Engineer: The target is the imidazole glycerol phosphate synthase subunit HisH from Campylobacter.

Target sequence: MIGVIDYQAGNLNSVLKALDKIGVSNFLIQEKTAFQKAKKLILPGVGSFKEAMDSLKKLDFISVLKEEVLTHKKPILGICLGMQLFLEKGYEGGICNGLGFIEGEVIPFNENSNLKIPHIGWNDIEILKQEPLYQGISSKSDFYFVHSFYVKCNEEFISAKCDYGVQFCASLQKNNIYGVQFHPEKSQNLGLKLLENFLKV

Starting minibinder: VNFTDDDDDPDSLSDEELLEIILEHRDDIDIDADSTQEDIKAAHNELFYKLLGQGVQLSVRKFQRVFRAEMERRIRERRRARGQ

In silico complex, binder last:
């Protein structure tokens, strides 16, 4: 039973449709007592880092997330903003502490470059750690990105990189904690394959 | 922002409205009989940015679906015209 964390920050329809297409049992986690029913967690999200953290605090989800992920070692996948919330600090919407699962911070792309911001659309990745997320997926595969901020963390946690004016963390993994900056739910068959790989961990 | 993840967002364009806009920009889209999926993805990115800059209200998933379908149709028609 896969728990999709609904902290009222964005629309979950694409993620739920992707899980239904895979054919896995899933439910929305809308209150803190529901976390223990899930064997694996998905933390999706859109919007600003600060607004998302404020929502998690309002729902009283922070302590139960830390217990389920850090103490009980439940596998968790953070998607886009969800991955970013794993970091210690973010700057979107104001300076804000994150969940603190991964040492590092979430910073904006450099506006003084010729880059169009946000980074939107298909872009390929360089896979650094094949297992488990990228089983059956090759480097230079395209995934769908929509973000103005990116993760800066220790290289030991980075499982894939992407180039958009700077090389940034396209995905990370640390023990039971997995994150992707792209949207697998919007990346067609390879995105579904990545989700299936996470669901087997 | 003037885009959303929600295909059912009433503020975003319908499939038909979106297709009309894509066709209006057909001369700006570099897709022909020899174009690949990588070319379609590059063209997707470029038009998406252009439409956002014009203030068009876009659904990300709807744009992906409608744009890809139209580009694949365009490739098939151009291959047919060349006897491929």
């Amino acid at each position: 039973m896969i728990g999709v964390i609904d902290y009222q920050a964005g629309n979950l329809n694409s993620v739920l449709k992707a899980l239904d297409k895979i054919g896995v049992s899933n439910f929305l986690i809308q209150e803190k007592t529901a976390f223990q029913k899930a064997k694996k967690l998905i933390l999706p999200g859109v919007g600003s880092f600060k607004e998302a953290m404020d929502s998690l605090k309002k729902l009283d989800f922070i302590s139960v997330l830390k217990e389920e992920v850090l103490t009980h070692k439940k596998p968790i996948l953070g998607i886009c903003l969800g991955m970013q919330l794993f970091l210690e600090k973010g700057y979107e919407g104001g300076i804000c502490n994150g969940l603190g699962f991964i040492e590092g911070e979430v910073i904006p792309f450099n506006e003084n470059s010729n880059l169009k911001i946000p980074h939107i659309g298909w872009n390929d990745i360089e896979i650094l750690k094949q297992e488990p997320l990228y089983q059956g997926i090759s480097s230079k595969s395209d995934f769908y990105f929509v973000h103005s901020f990116y993760v800066k963390c220790n290289e030991e946690f980075i499982s894939a990189k992407c180039d958009y004016g700077v090389q940034f963390c396209a995905s990370l993994q640390k023990n039971n904690i997995y994150g992707v900056q792209f949207h697998p739910e919007k990346s067609q068959n390879l995105g579904l394959k990545l989700l299936e790989n996470f669901l087997k961990v | 922002v003037n885009f959303t993840d929600d295909d059912d967002d009433p503020d975003s364009l319908s499939d038909e409205e979106l297709l009309e806009i894509i066709l209006e920009h057909r001369d700006d889209i570099d897709i022909d009989a020899d174009s690949t999926q990588e070319d379609i993805k590059a063209a997707h990115n470029e038009l998406f940015y252009k439409l956002l800059g014009q203030g068009v209200q876009l659904s990300v998933r709807k744009f992906q679906r409608v744009f890809r379908a139209e580009m694949e149709r365009r490739i098939r028609e151009r291959r047919r015209a060349r006897g491929q």

Analyst: All structures and binding changes here are computed predictions, unconfirmed by measurement.

Engineer: What does E38K do in the binder's second helix?

Analyst: It is expected to help, and becomes the baseline. The glutamate only grazes target D142, whereas lysine forms salt bridges with target D124 and D142. A positive charge probably suits this acidic patch.

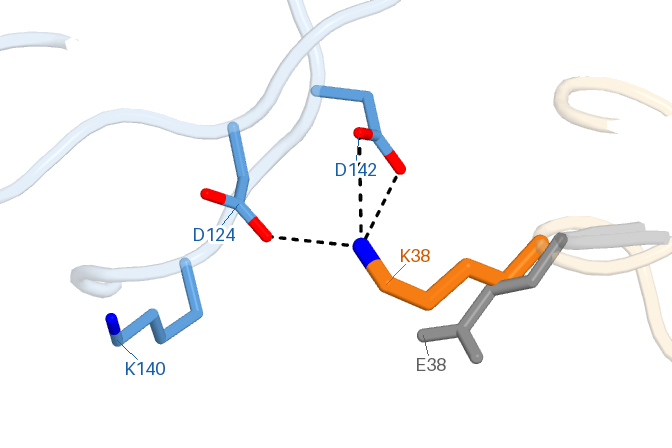
E38K, with the old side chain gray, the new one orange, and target D124, K140 and D142 blue. These views use one predicted model apiece and draw its polar contacts as dashes; only those that persist from model to model count as bonds in the text.

Engineer: And F3S, in the binder's opening loop?

Analyst: The predicted effect is negative, so F3 stays. Phenylalanine rests against target I120 and V146. Small, polar serine presumably cannot cover that hydrophobic surface, though this variant's placement is uncertain.

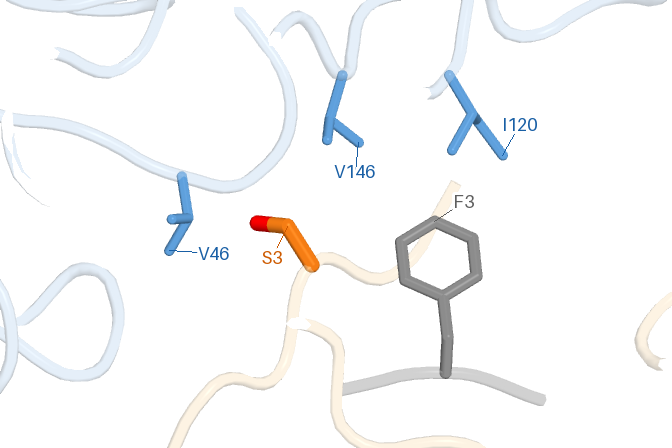
F3S laid onto the earlier pose, with target V46, I120 and V146.

Engineer: What about D6P in the same loop?

Analyst: It is expected to hurt, and is dropped. Aspartate brushes target N11, while proline has no lasting contact. The contacts explain little; proline may restrict the loop's shape.

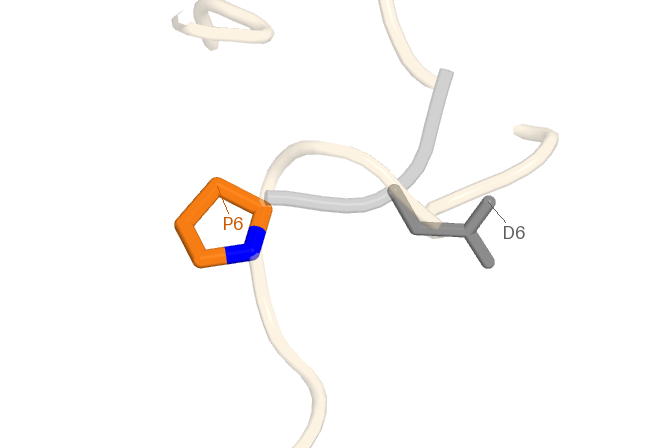
D6P, with the old binder laid onto the new pose.

Engineer: How does R61F fare in the third helix?

Analyst: By the model, it is more likely to bind, and joins the baseline. Arginine hydrogen-bonds to the backbone of target E185; phenylalanine instead nestles among target Y144, V146, H183 and K186. Filling this site with a ring appears worth more than the bond. The salt bridge to target K186 also passes from binder D5 to D7.

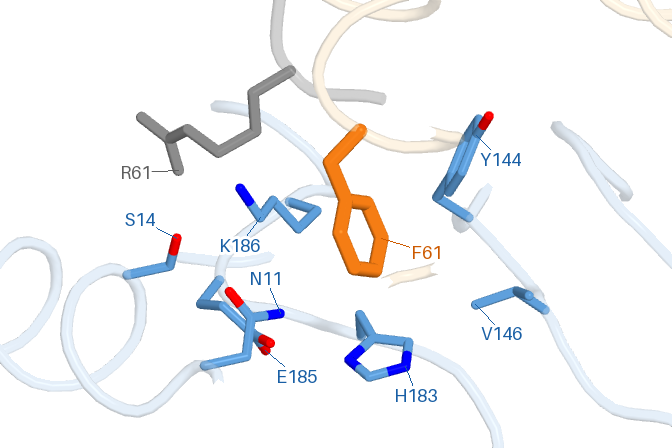
R61F with target Y144, V146, H183, E185 and K186.

Engineer: What happens with K38A?

Analyst: The predicted effect is negative. Alanine loses the salt bridges to target D124 and D142, suggesting that lysine contributes attraction beyond simply removing the original negative charge. K38 stays.

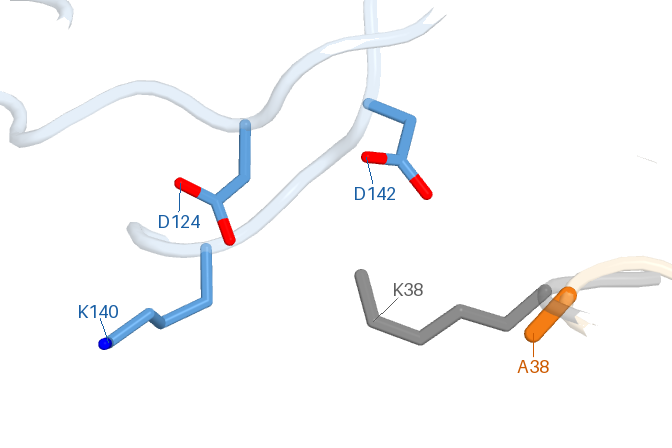
K38A beside target D124, K140 and D142.

Engineer: And F48R in the second helix?

Analyst: It is expected to hurt badly, so F48 remains. Both side chains touch target I120, and arginine adds a hydrogen bond to target Y144. However, the binder shifts, and its F3 loses target P118 and I120. A charge on this hydrophobic surface probably costs more than the bond returns.

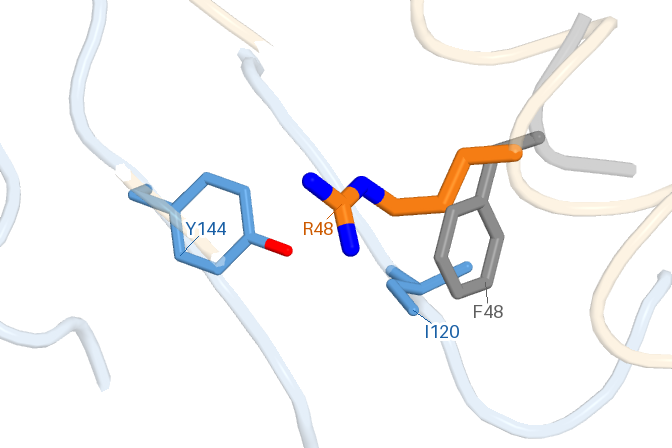
F48R with target I120 and Y144.

Engineer: What does Q64W do in the third helix?

Analyst: The model makes it less likely to bind, and it is set aside. Tryptophan keeps glutamine's packing against target W122 and Y144 and reaches Q188, but loses the hydrogen bond to the target's K186 backbone. Binder F61 also loses much of its packing, which suggests crowding.

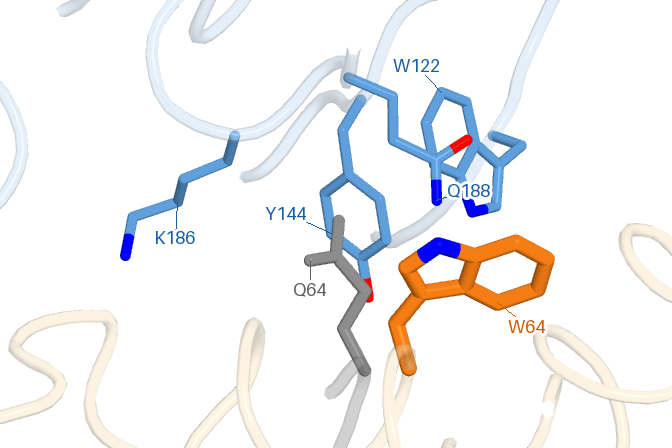
Q64W among target W122, Y144, K186 and Q188.

Engineer: How about Y49D in the second helix?

Analyst: The predicted effect is neutral, and the baseline keeps Y49. Tyrosine lies against target K116 and hydrogen-bonds to target Y164 and the backbone of P118 and I120. Aspartate trades these for a salt bridge with K116, which may compensate.

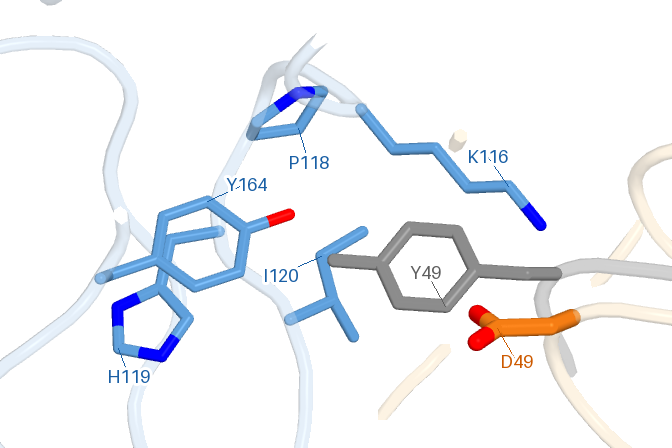
Y49D with target K116, P118, I120 and Y164.

Engineer: And Q64S?

Analyst: By the model, it is far less likely to bind, so Q64 stays. Serine may be too short to reach target W122, Y144 and K186 as glutamine does, but the variant cannot be placed reliably.

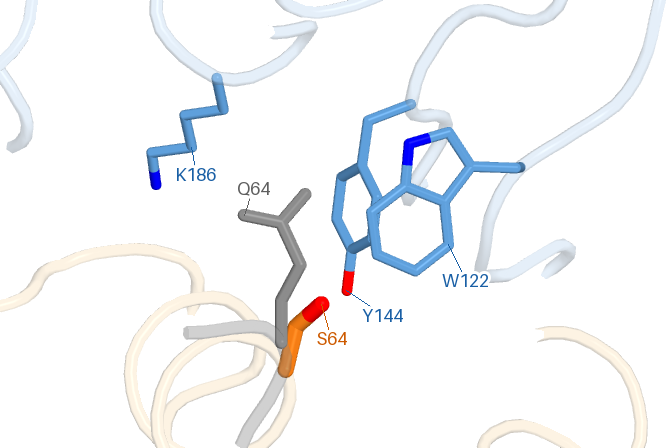
Q64S with target W122, Y144 and K186.

Engineer: What about R68M, further along the third helix?

Analyst: This replacement is expected to help, and is carried forward. Arginine leans on target Q188, whereas methionine settles against target W122. A flexible, nonpolar side chain plausibly suits that broad ring.

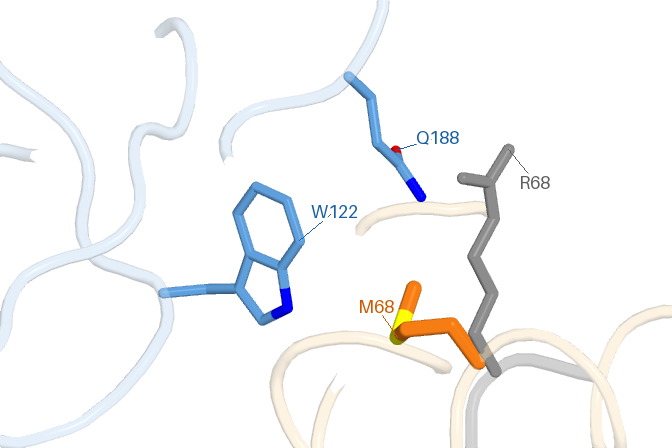
R68M beside target W122 and Q188.

Engineer: How does K38M+V60M fare?

Analyst: The predicted effect is strongly negative, and neither is kept. M38 gives up the salt bridges to target D124 and D142 and a hydrogen bond to the target's K140 backbone. In the third helix, valine touches target I120, Y144 and V146, but methionine retains only V146. This step cannot separate those losses.

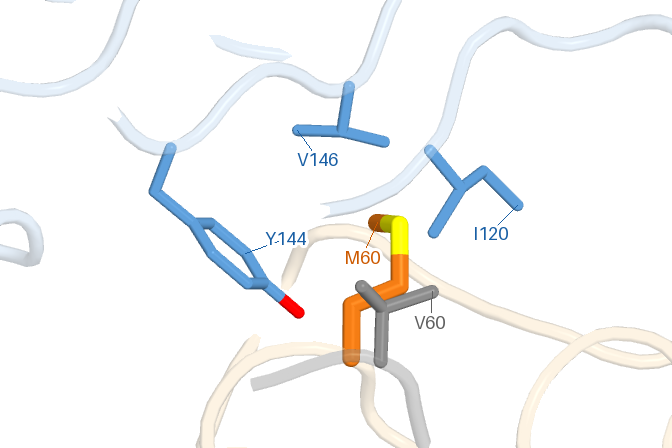
V60M with target I120, Y144 and V146.

Engineer: And N2S+Q64M?

Analyst: Little change is expected, so the baseline stands. Binder loop position 2 has no stable contact either way. Methionine preserves the packing against target W122 and Y144, and touches target K186 without the backbone hydrogen bond. That bond may be dispensable when the side chain fits.

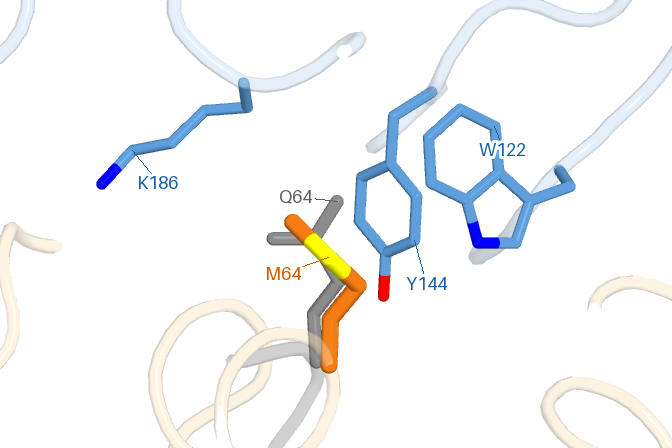
Q64M with target W122, Y144 and K186.

Engineer: What does H44M do in the second helix?

Analyst: It is expected to hurt greatly, and H44 stays. Histidine sits against target W122 and Y144 and hydrogen-bonds to the latter; methionine keeps only W122. Binder V60 and F61 lose some packing too, so the compact polar ring may help seat the interface.

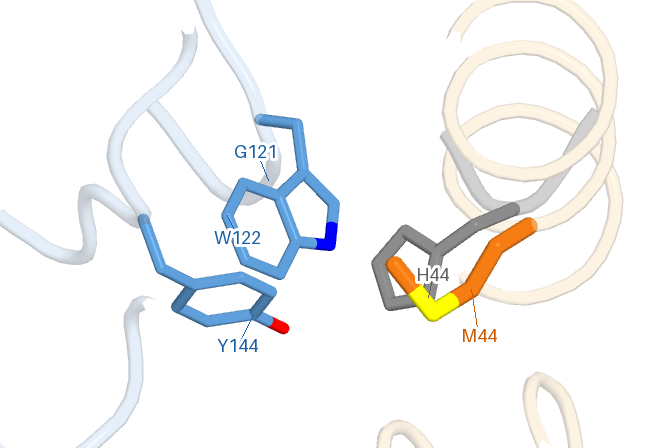
H44M beside target G121, W122 and Y144.

Engineer: And K41V, a turn away?

Analyst: Binding is less likely, by the model, so K41 remains. Both residues contact target W122 and D142, but with valine, binder H44 and Y49 lose hydrogen bonds and binder N45 leaves target G121. The cost may be indirect, from a short, branched residue unsettling the helix's fit.

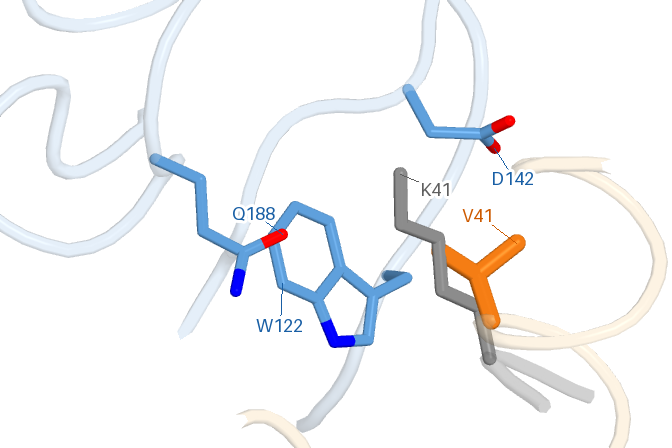
K41V with target W122, D142 and Q188.

Engineer: What about D5L+Q64N?

Analyst: The predicted effect is positive, and both enter the baseline. In the loop, aspartate's hydrogen bonds to target N11 and S14 give way to leucine's packing against target V46 and V146, while binder D7 takes over the salt bridge to target K186. Asparagine keeps glutamine's contacts and adds a hydrogen bond to target W122. Either replacement, or both, could be responsible.

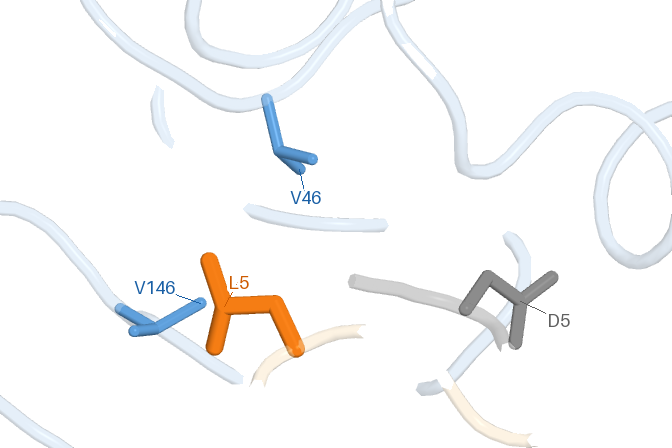
D5L with target V46 and V146, the old binder laid onto the new pose.

Engineer: How does H44V+Y49Q do?

Analyst: The pair is expected to hurt, and is dropped. Valine loses target Y144 and only skims W122. Glutamine scarcely reaches target K116 and I120, and lacks tyrosine's hydrogen bonds to the target backbone. Earlier steps point toward binder position 44, but this one isolates neither.

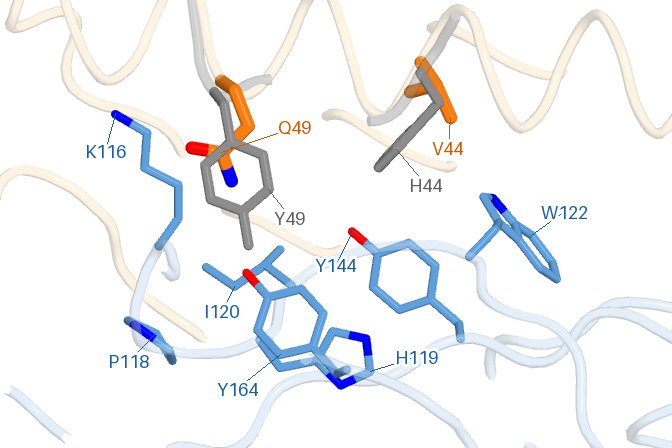
H44V+Y49Q with target K116, P118, I120, W122 and Y144.

Engineer: And L51Y+F61R?

Analyst: The model makes this variant much less likely to bind, so neither is kept. Binder position 51, in the second helix, has no persistent contact before or after. Arginine exchanges the ring's packing against target Y144, V146, H183 and K186 for a hydrogen bond to target S14. That loss fits the R61F result, although L51Y may contribute.

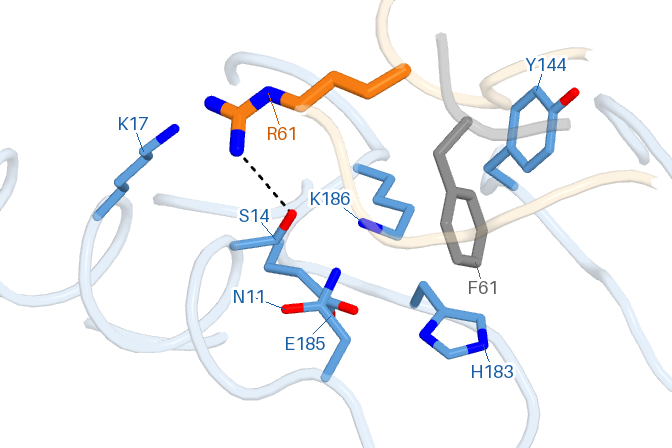
F61R with target S14, Y144, H183 and K186.

Engineer: Which design ranks highest overall?

Analyst: The one carrying D5L+E38K+R61F+Q64N+R68M. By the model, it is far more likely to bind than the start, and its interface is predicted with confidence.

Its sequence: VNFTLDDDDPDSLSDEELLEIILEHRDDIDIDADSTQKDIKAAHNELFYKLLGQGVQLSVFKFNRVFMAEMERRIRERRRARGQ

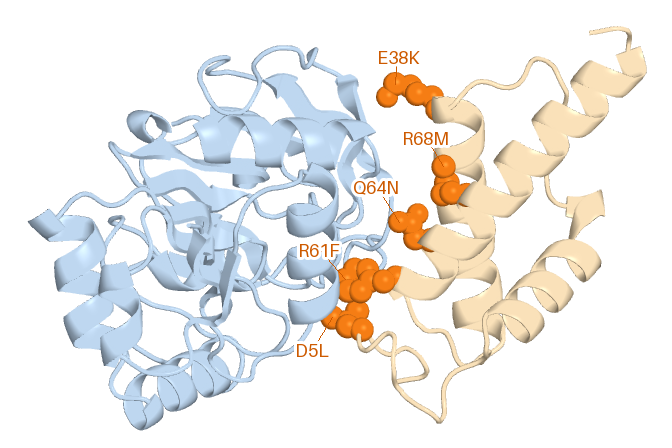
The whole final complex, target pale blue and binder pale orange, with side chains that differ from the start as orange spheres.

Engineer: What does this target want from a binder?

Analyst: The predictions favor nonpolar cover over target I120, W122, Y144 and V146, supplied by binder F3, F48, V60, F61 and M68, and possibly L5. They also favor lysine at binder position 38, facing target D124 and D142, lysine at 41, and histidine at 44 to bond with target Y144. Binder position 64 appears to suit a medium-sized side chain, while 49 tolerates tyrosine or aspartate.

They disfavor arginine at binder positions 48 and 61, serine at 3, proline at 6, a tiny or bulky residue at 64, and giving up the charge at 38 or the polar ring at 44.